# Fitting a minibinder to a DUF2089 protein

The target is a DUF2089 domain-containing protein from Lactobacillales: MDWFVNLEREDQEFVKQLVIASGSLKQLAKIYQVSYPTVRMRLNTIIQKINFIEDNGANTFETKVMKLVIDEKLSLEVAKQIITDFREEQHE

The starting design is an 86-residue minibinder: SNPVYQYYLKTKFSNFVWKKAKKNGGMPVSDIFKMGVEELFKDQFSASFSKQEALDGILSVLKKVVSDEELYKELNSYAEEYKKKL

A model of the two together, with the target as the first chain:
């Protein structure tokens, strides 16, 4: 299940808690002690992440590089240079 | 704009907002969002891409994640005024 393993660990936990709560965002708002609009915003963000992973492939080089940036293991500036250089080499 | 870079922007912004919301459970979502915009423009983005591209990415997130029409209008207005400072 490529989309799930490519979600960040905190997002995986959110999905699990949503299932345990039987889809109740009101229950999630209580569990996380945040407002209902905040929980809804997080759910919609996770949906957008899943759609991105499925549309762009979880295992593409560019996606893996940007995951390192999200994890703060690589700066965005360096990541852009790596991706640019990768694209140029593929056209040689 | 590159979809991979937009994905990064949306993820960093949303992660910051989520982390702040959990630490500040009574804080209105509009205030947490404004903190997220300020964080976005600190060191992480200053050298690497257009601030306008960053704000456009955030506005795209708002369009898809905020269902309360009055809240959306408030946040969108804040973001548009912030673009004028760029």
């Amino acid at each position: 299940m490529d989309w799930f393993v490519n979600l960040e660990r905190e997002d995986q936990e959110f999905v699990k808690q949503l299932v345990i709560a039987s889809g109740s965002l009101k229950q999630l708002a209580k569990i996380y002690q945040v407002s209902y609009p905040t929980v809804r915003m997080r759910l919609n963000t996770i949906i957008q992440k899943i759609n991105f992973i499925e549309d762009n492939g979880a295992n593409t080089f560019e996606t893996k590089v940007m995951k390192l940036v999200i994890d703060e293991k690589l700066s965005l500036e360096v990541a852009k240079q790596i991706i640019t250089d990768f694209r140029e080499e593929q056209h040689e | 704009s590159n979809p991979v870079y937009q994905y990064y922007l949306k993820t960093k912004f949303s992660n910051f907002v989520w982390k702040k919301a959990k630490k500040n459970g009574g804080m209105p979502v509009s205030d947490i969002f404004k903190m997220g915009v300020e964080e976005l423009f600190k060191d992480q983005f200053s050298a690497s891409f257009s601030k306008q591209e960053a704000l456009d990415g955030i506005l795209s997130v708002l369009k898809k994640v905020v269902s309360d029409e009055e809240l959306y209008k408030e946040l969108n207005s804040y973001a548009e005024e912030y673009k004028k400072k760029l």

The binder's first helix lies across the site. Its early turns meet a largely nonpolar target surface around Phe52, Met66, Ile70 and Leu76, while its Trp18 rests among target Phe14, Tyr32, Val34, Thr38, Val39 and Arg42. A binder loop reaches target Leu76 and Lys80, and the third helix meets target Met41, Asn44 and Gln48.

All structures and binding outcomes here are computer predictions, not measurements. Each round makes replacements in the parent sequence, meaning the best binder so far.

## Along the first helix

Within the binder, K10I greatly increases predicted affinity, and the variant becomes the parent sequence. Lys10 has no steady contact, and Ile10 only grazes target Thr45. Elsewhere, binder Asn2 gains a hydrogen bond to target Arg87 and binder Val29 settles against target Thr38 and Met41, though binder Ser14 loses its hydrogen bond to Thr45. Removing a positive charge near target Arg42 and Lys49 may let the binder seat better.

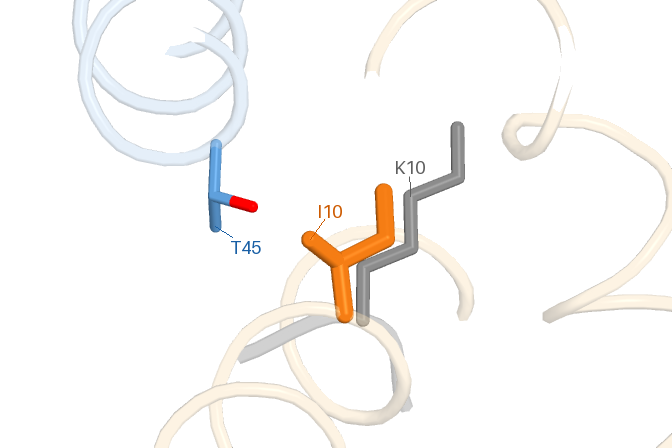
K10I beside target Thr45, with the old side chain gray, the new one orange and target residues blue. Dashes in these pictures mark polar contacts in a single prediction; the text follows the consensus of the predictions, so the two can differ.

The P3A change seems to do nothing to predicted binding. Binder Pro3 brushes target Phe52 and Asn56, whereas alanine rests on Phe52. The proline ring appears dispensable, but the parent sequence stands.

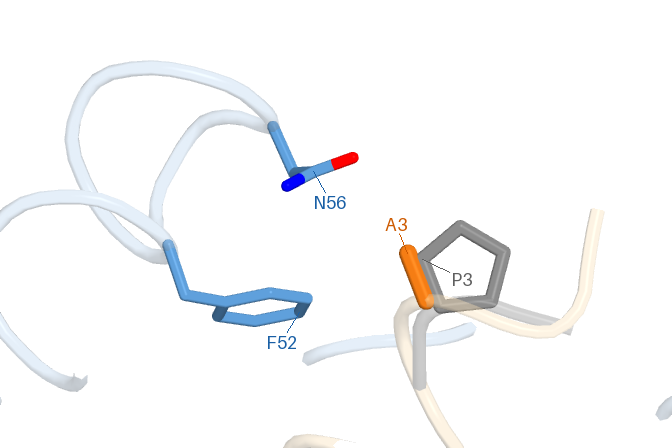
P3A with target Phe52 and Asn56.

With Y7F and W18L together, predicted binding suffers badly, and the model cannot place the binder reliably. In the parent sequence, Tyr7 lies against target Lys49, Phe52 and Ile70, while Trp18 fills its pocket and hydrogen-bonds to target Glu10. Shrinking the tryptophan is the more drastic change, but the pairing leaves the cause open.

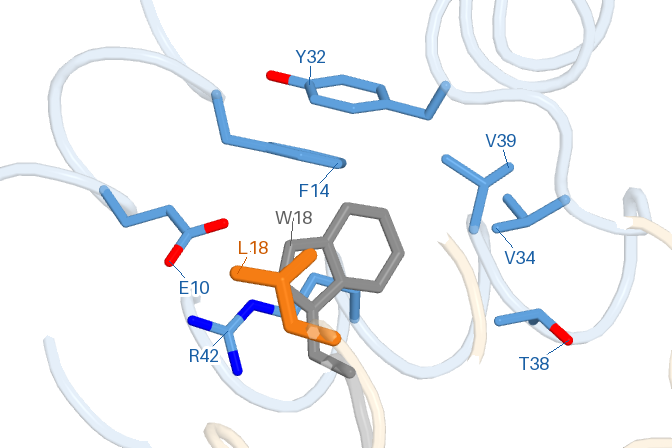
W18L overlaid on the earlier design's pose, with target Glu10, Phe14, Tyr32, Val34, Thr38, Val39 and Arg42.

Following K12E and K22P, the complex shows severely impaired binding in the model. Binder Lys12 and Lys22 lose their salt bridges to target Glu72 and Glu10, respectively, and their replacements only skim the target. Charge reversal near Glu72 could be responsible, as could proline, which lacks the backbone NH that a helix relies on.

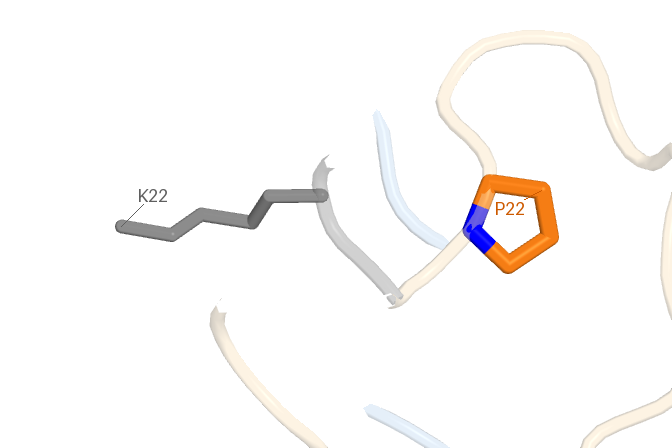
K22P, with the old binder overlaid on the new pose and no target residue near enough to draw.

## The neighboring helices and the first helix's ends

The V37I replacement leaves predicted affinity essentially unaltered and is not kept. Neither side chain at this position in the binder's second helix contacts the target steadily, so the extra carbon probably has little to offer.

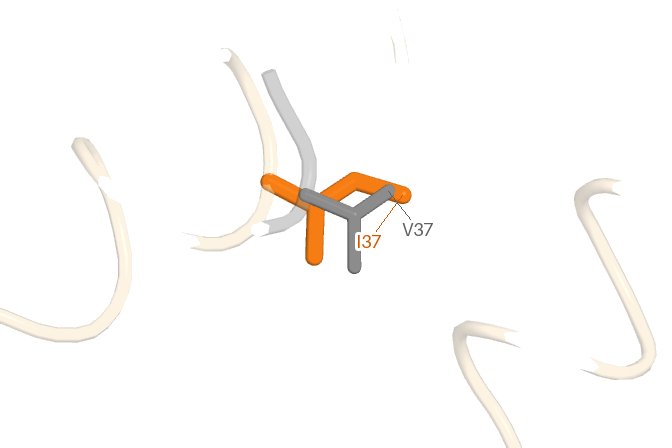
V37I, with no target residue near enough to draw.

The K22R and V65I changes seem to help predicted binding, and both enter the parent sequence. Binder Arg22 keeps the salt bridge to target Glu10 and also lies against target Tyr32, as arginine's flat guanidinium group often does with aromatic rings. Binder Ile65, like valine, rests on target Asn44 and hydrogen-bonds to it through the backbone. The Tyr32 contact is a plausible source of the gain, though neither replacement is tested alone.

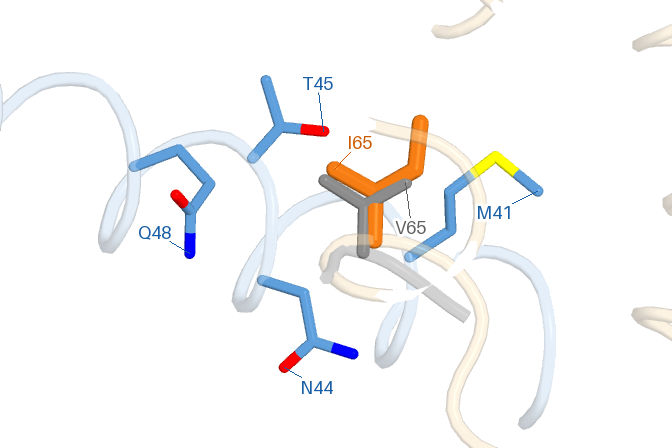
V65I with target Met41, Asn44, Thr45 and Gln48.

For V4P with S67I, predicted binding suffers. Binder Val4 touches target Phe52, Glu62 and Met66, but proline retains only Glu62. Binder Ile67 leans more fully on target Asn44 than serine does, while binder Lys12 loses its salt bridge. Poorer nonpolar coverage at position 4 may contribute.

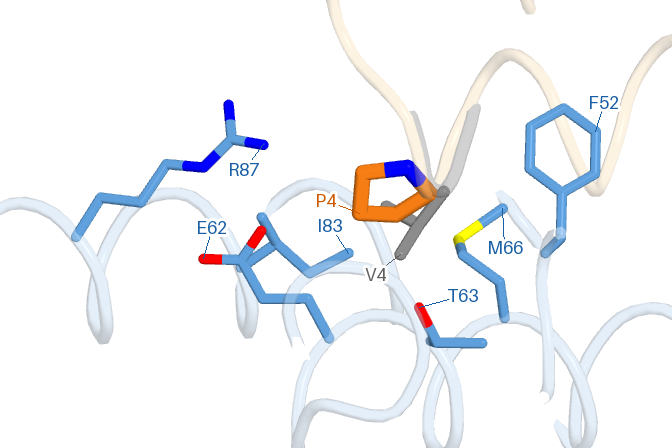
V4P with target Phe52, Glu62, Thr63, Met66, Ile83 and Arg87.

## The first helix's aromatic face

Following Y5F and W18F, modelled binding is impaired. Binder Phe5 keeps target Met66 and Leu76 but trades Lys80 and Ile83 for Val69 and Ile70. Binder Phe18 loses target Val34 and Val39 and, lacking the indole NH, cannot hydrogen-bond to target Glu10. Binder Arg22 loses its bridge to Glu10 too. Staying aromatic is apparently not enough at one or both positions.

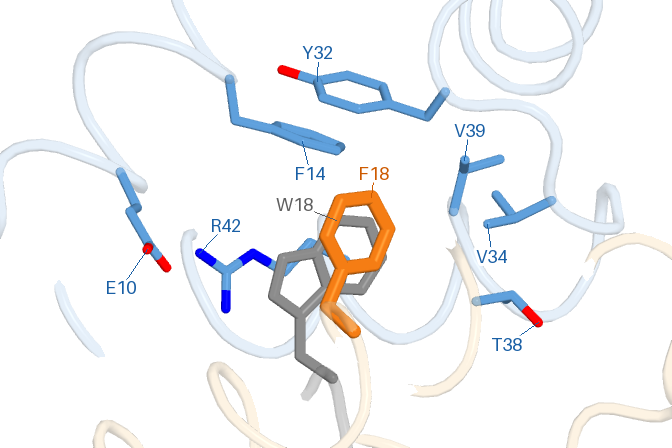
W18F with target Glu10, Phe14, Tyr32, Val34, Thr38, Val39 and Arg42.

Together, Y5I and K64S decrease the binder's predicted affinity. Tyr5 spans target Met66, Leu76, Lys80 and Ile83, whereas isoleucine reaches only Lys80. Binder Ser64 still touches target Gln48, as lysine does, so the shrunken footprint at position 5 is the likelier explanation.

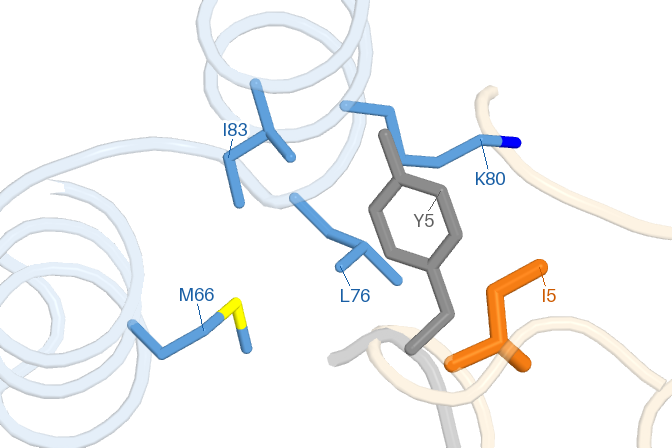
Y5I with target Met66, Leu76, Lys80 and Ile83.

The Y5Q and T11D changes seem to hurt in the model. Binder Gln5 holds only target Leu76. Binder Asp11 keeps threonine's contacts with target Lys49 and Ile70 and forms a salt bridge to Lys49, but it also approaches the target's own Asp11. Repulsion between the aspartates, lost aromatic packing, or both may outweigh the new bridge.

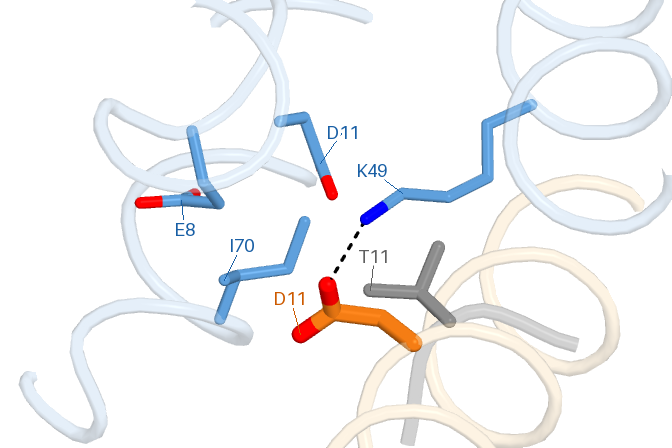
T11D with target Glu8, Asp11, Lys49 and Ile70.

With Y8R alone, predicted binding suffers. Binder Tyr8 covers target Met66, Val69 and Leu76. Arginine keeps Val69 and reaches Ile70 but gives up the others, and nearby binder contacts also loosen. This nonpolar patch probably suits a broad ring better than a flexible, charged chain. Tyrosine stays.

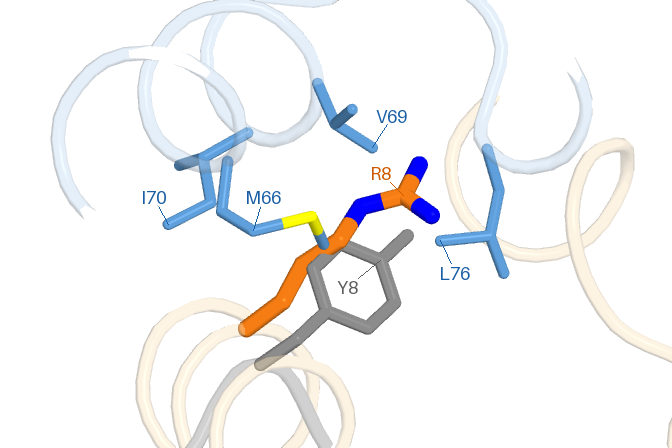
Y8R with target Met66, Val69, Ile70 and Leu76.

## The loop and the surrounding contacts

Following S48G, the complex shows greatly improved predicted binding, making this variant the parent sequence. Binder Ser48 rests on target Leu76 and hydrogen-bonds to target Lys80 and the backbone of Glu77, whereas glycine scarcely touches Lys80. Binder Asn2 gains a hydrogen bond to target Glu62, but binder Lys12 loses its salt bridge. The contacts do not explain so large a gain. Glycine may relieve loop strain by allowing backbone angles unfavorable for serine.

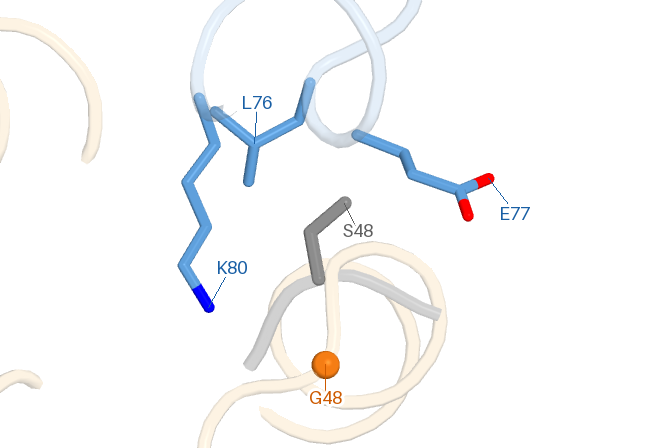
S48G with target Leu76, Glu77 and Lys80.

The K64L replacement does not appreciably alter predicted affinity and is set aside. Leucine and lysine both rest on target Gln48, suggesting that this binder position needs no charge.

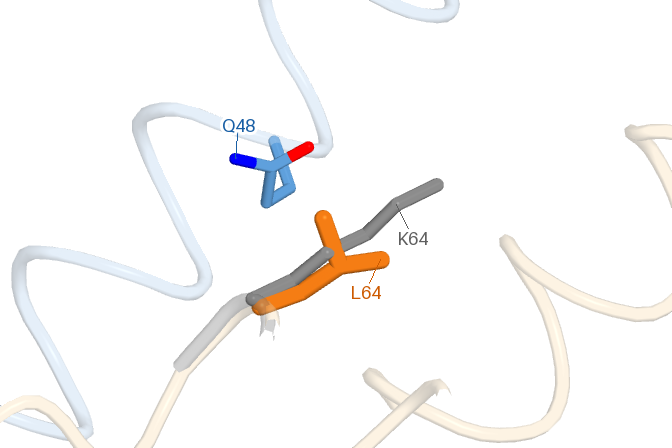
K64L with target Gln48.

The P3S change seems to do nothing in the model. Binder Ser3 keeps target Phe52 and turns proline's contact with target Asn56 into a hydrogen bond. Binder Asn2 meanwhile loses its bond to target Glu62, perhaps offsetting any benefit. Proline stays.

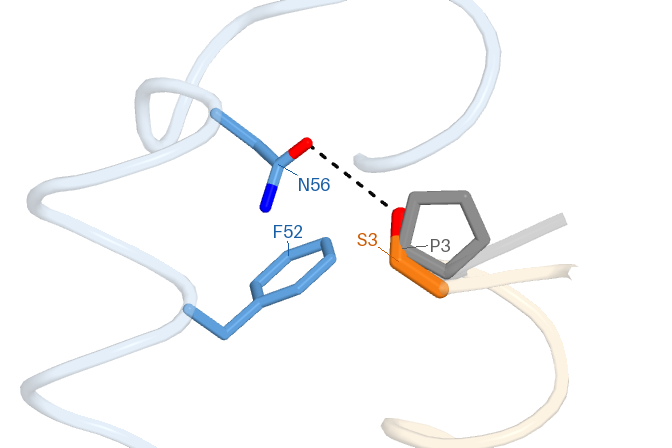
P3S with target Phe52 and Asn56.

As for S14T, predicted binding is about the same. Binder Thr14 preserves serine's hydrogen bond to target Thr45 and adds packing against target Met41 and Arg42. The extra methyl group appears to fit without clear benefit, so serine remains.

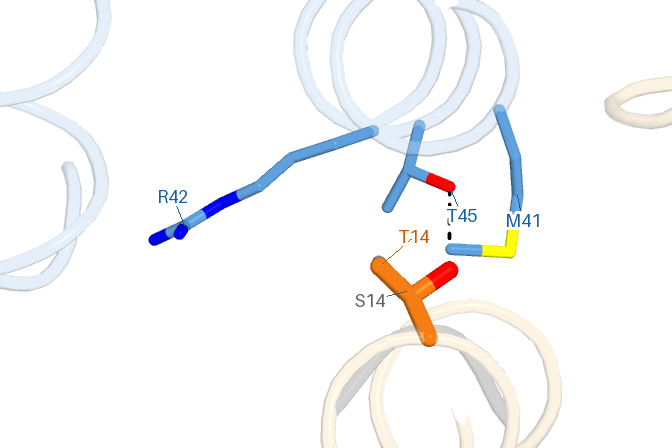
S14T with target Met41, Arg42 and Thr45.

Following L71V, modelled binding is essentially unchanged, and the parent sequence stands. Leu71, in the binder's fourth helix, only grazes target Pro37, and valine makes no steady contact. There is probably little to lose here.

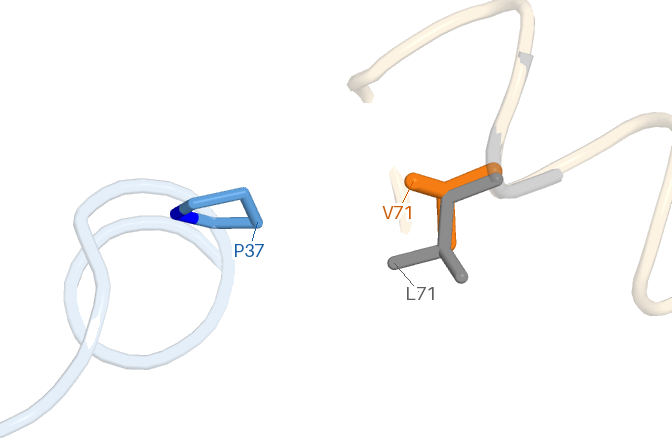
L71V with target Pro37.

Within the binder, P3R makes little difference to predicted affinity and is not adopted. Arg3 keeps target Phe52 and forms a salt bridge with target Asp55, while binder Asn2 loses its hydrogen bonds to target Glu62 and Arg87. Since alanine and serine fare similarly, position 3 appears tolerant.

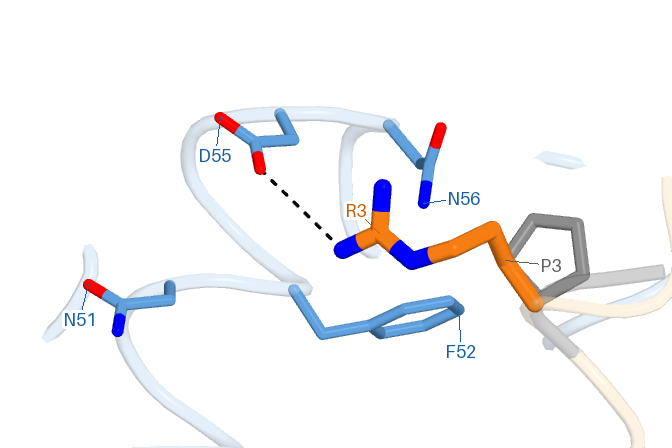
P3R with target Asn51, Phe52, Asp55 and Asn56.

## What the target wants

The best design carries K10I, K22R, S48G and V65I, and is predicted, with a confidently modelled interface, to bind far better than the starting design: SNPVYQYYLITKFSNFVWKKARKNGGMPVSDIFKMGVEELFKDQFSAGFSKQEALDGILSVLKKIVSDEELYKELNSYAEEYKKKL

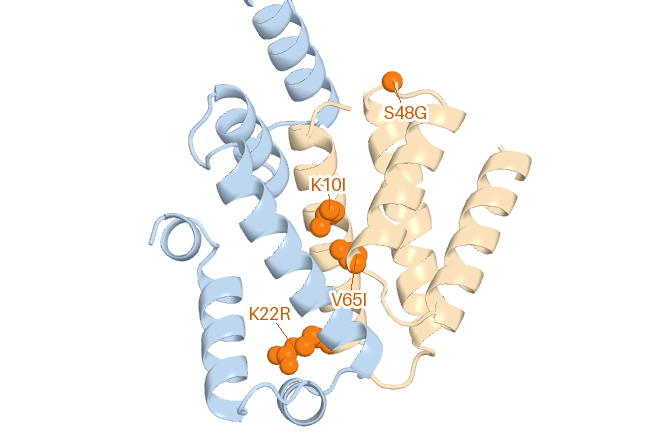
The whole final complex, with the target pale blue, the binder pale orange and side chains that differ from the start as orange spheres.

The predictions favor an aromatic face on the binder's first helix. Tyr5, Tyr7 and Tyr8, supported by Val4 and Thr11, cover the target surface spanning Phe52, Met66, Val69, Ile70, Leu76 and Lys80, while Trp18 fills the pocket between target Tyr32 and Arg42. Only Tyr8 is tested alone, so the case for the others rests on contacts and paired replacements.

The clearest predicted gains come from nonpolar isoleucine at binder position 10 and glycine at loop position 48. Binder Arg22 against target Tyr32 and binder Ile65 against target Met41 and Asn44 are favored as a pair. Serine or threonine suits binder position 14, and positions 3, 37, 64 and 71 tolerate some variation.

The predictions argue against arginine at binder position 8 and, less certainly, against smaller side chains at 5 and 18, acidic ones at 11 and 12, and proline at 4 or 22. They also caution against relying on salt bridges: those to target Glu10 and Glu72 are absent from the best design, and a new one to target Asp55 brings no net predicted gain.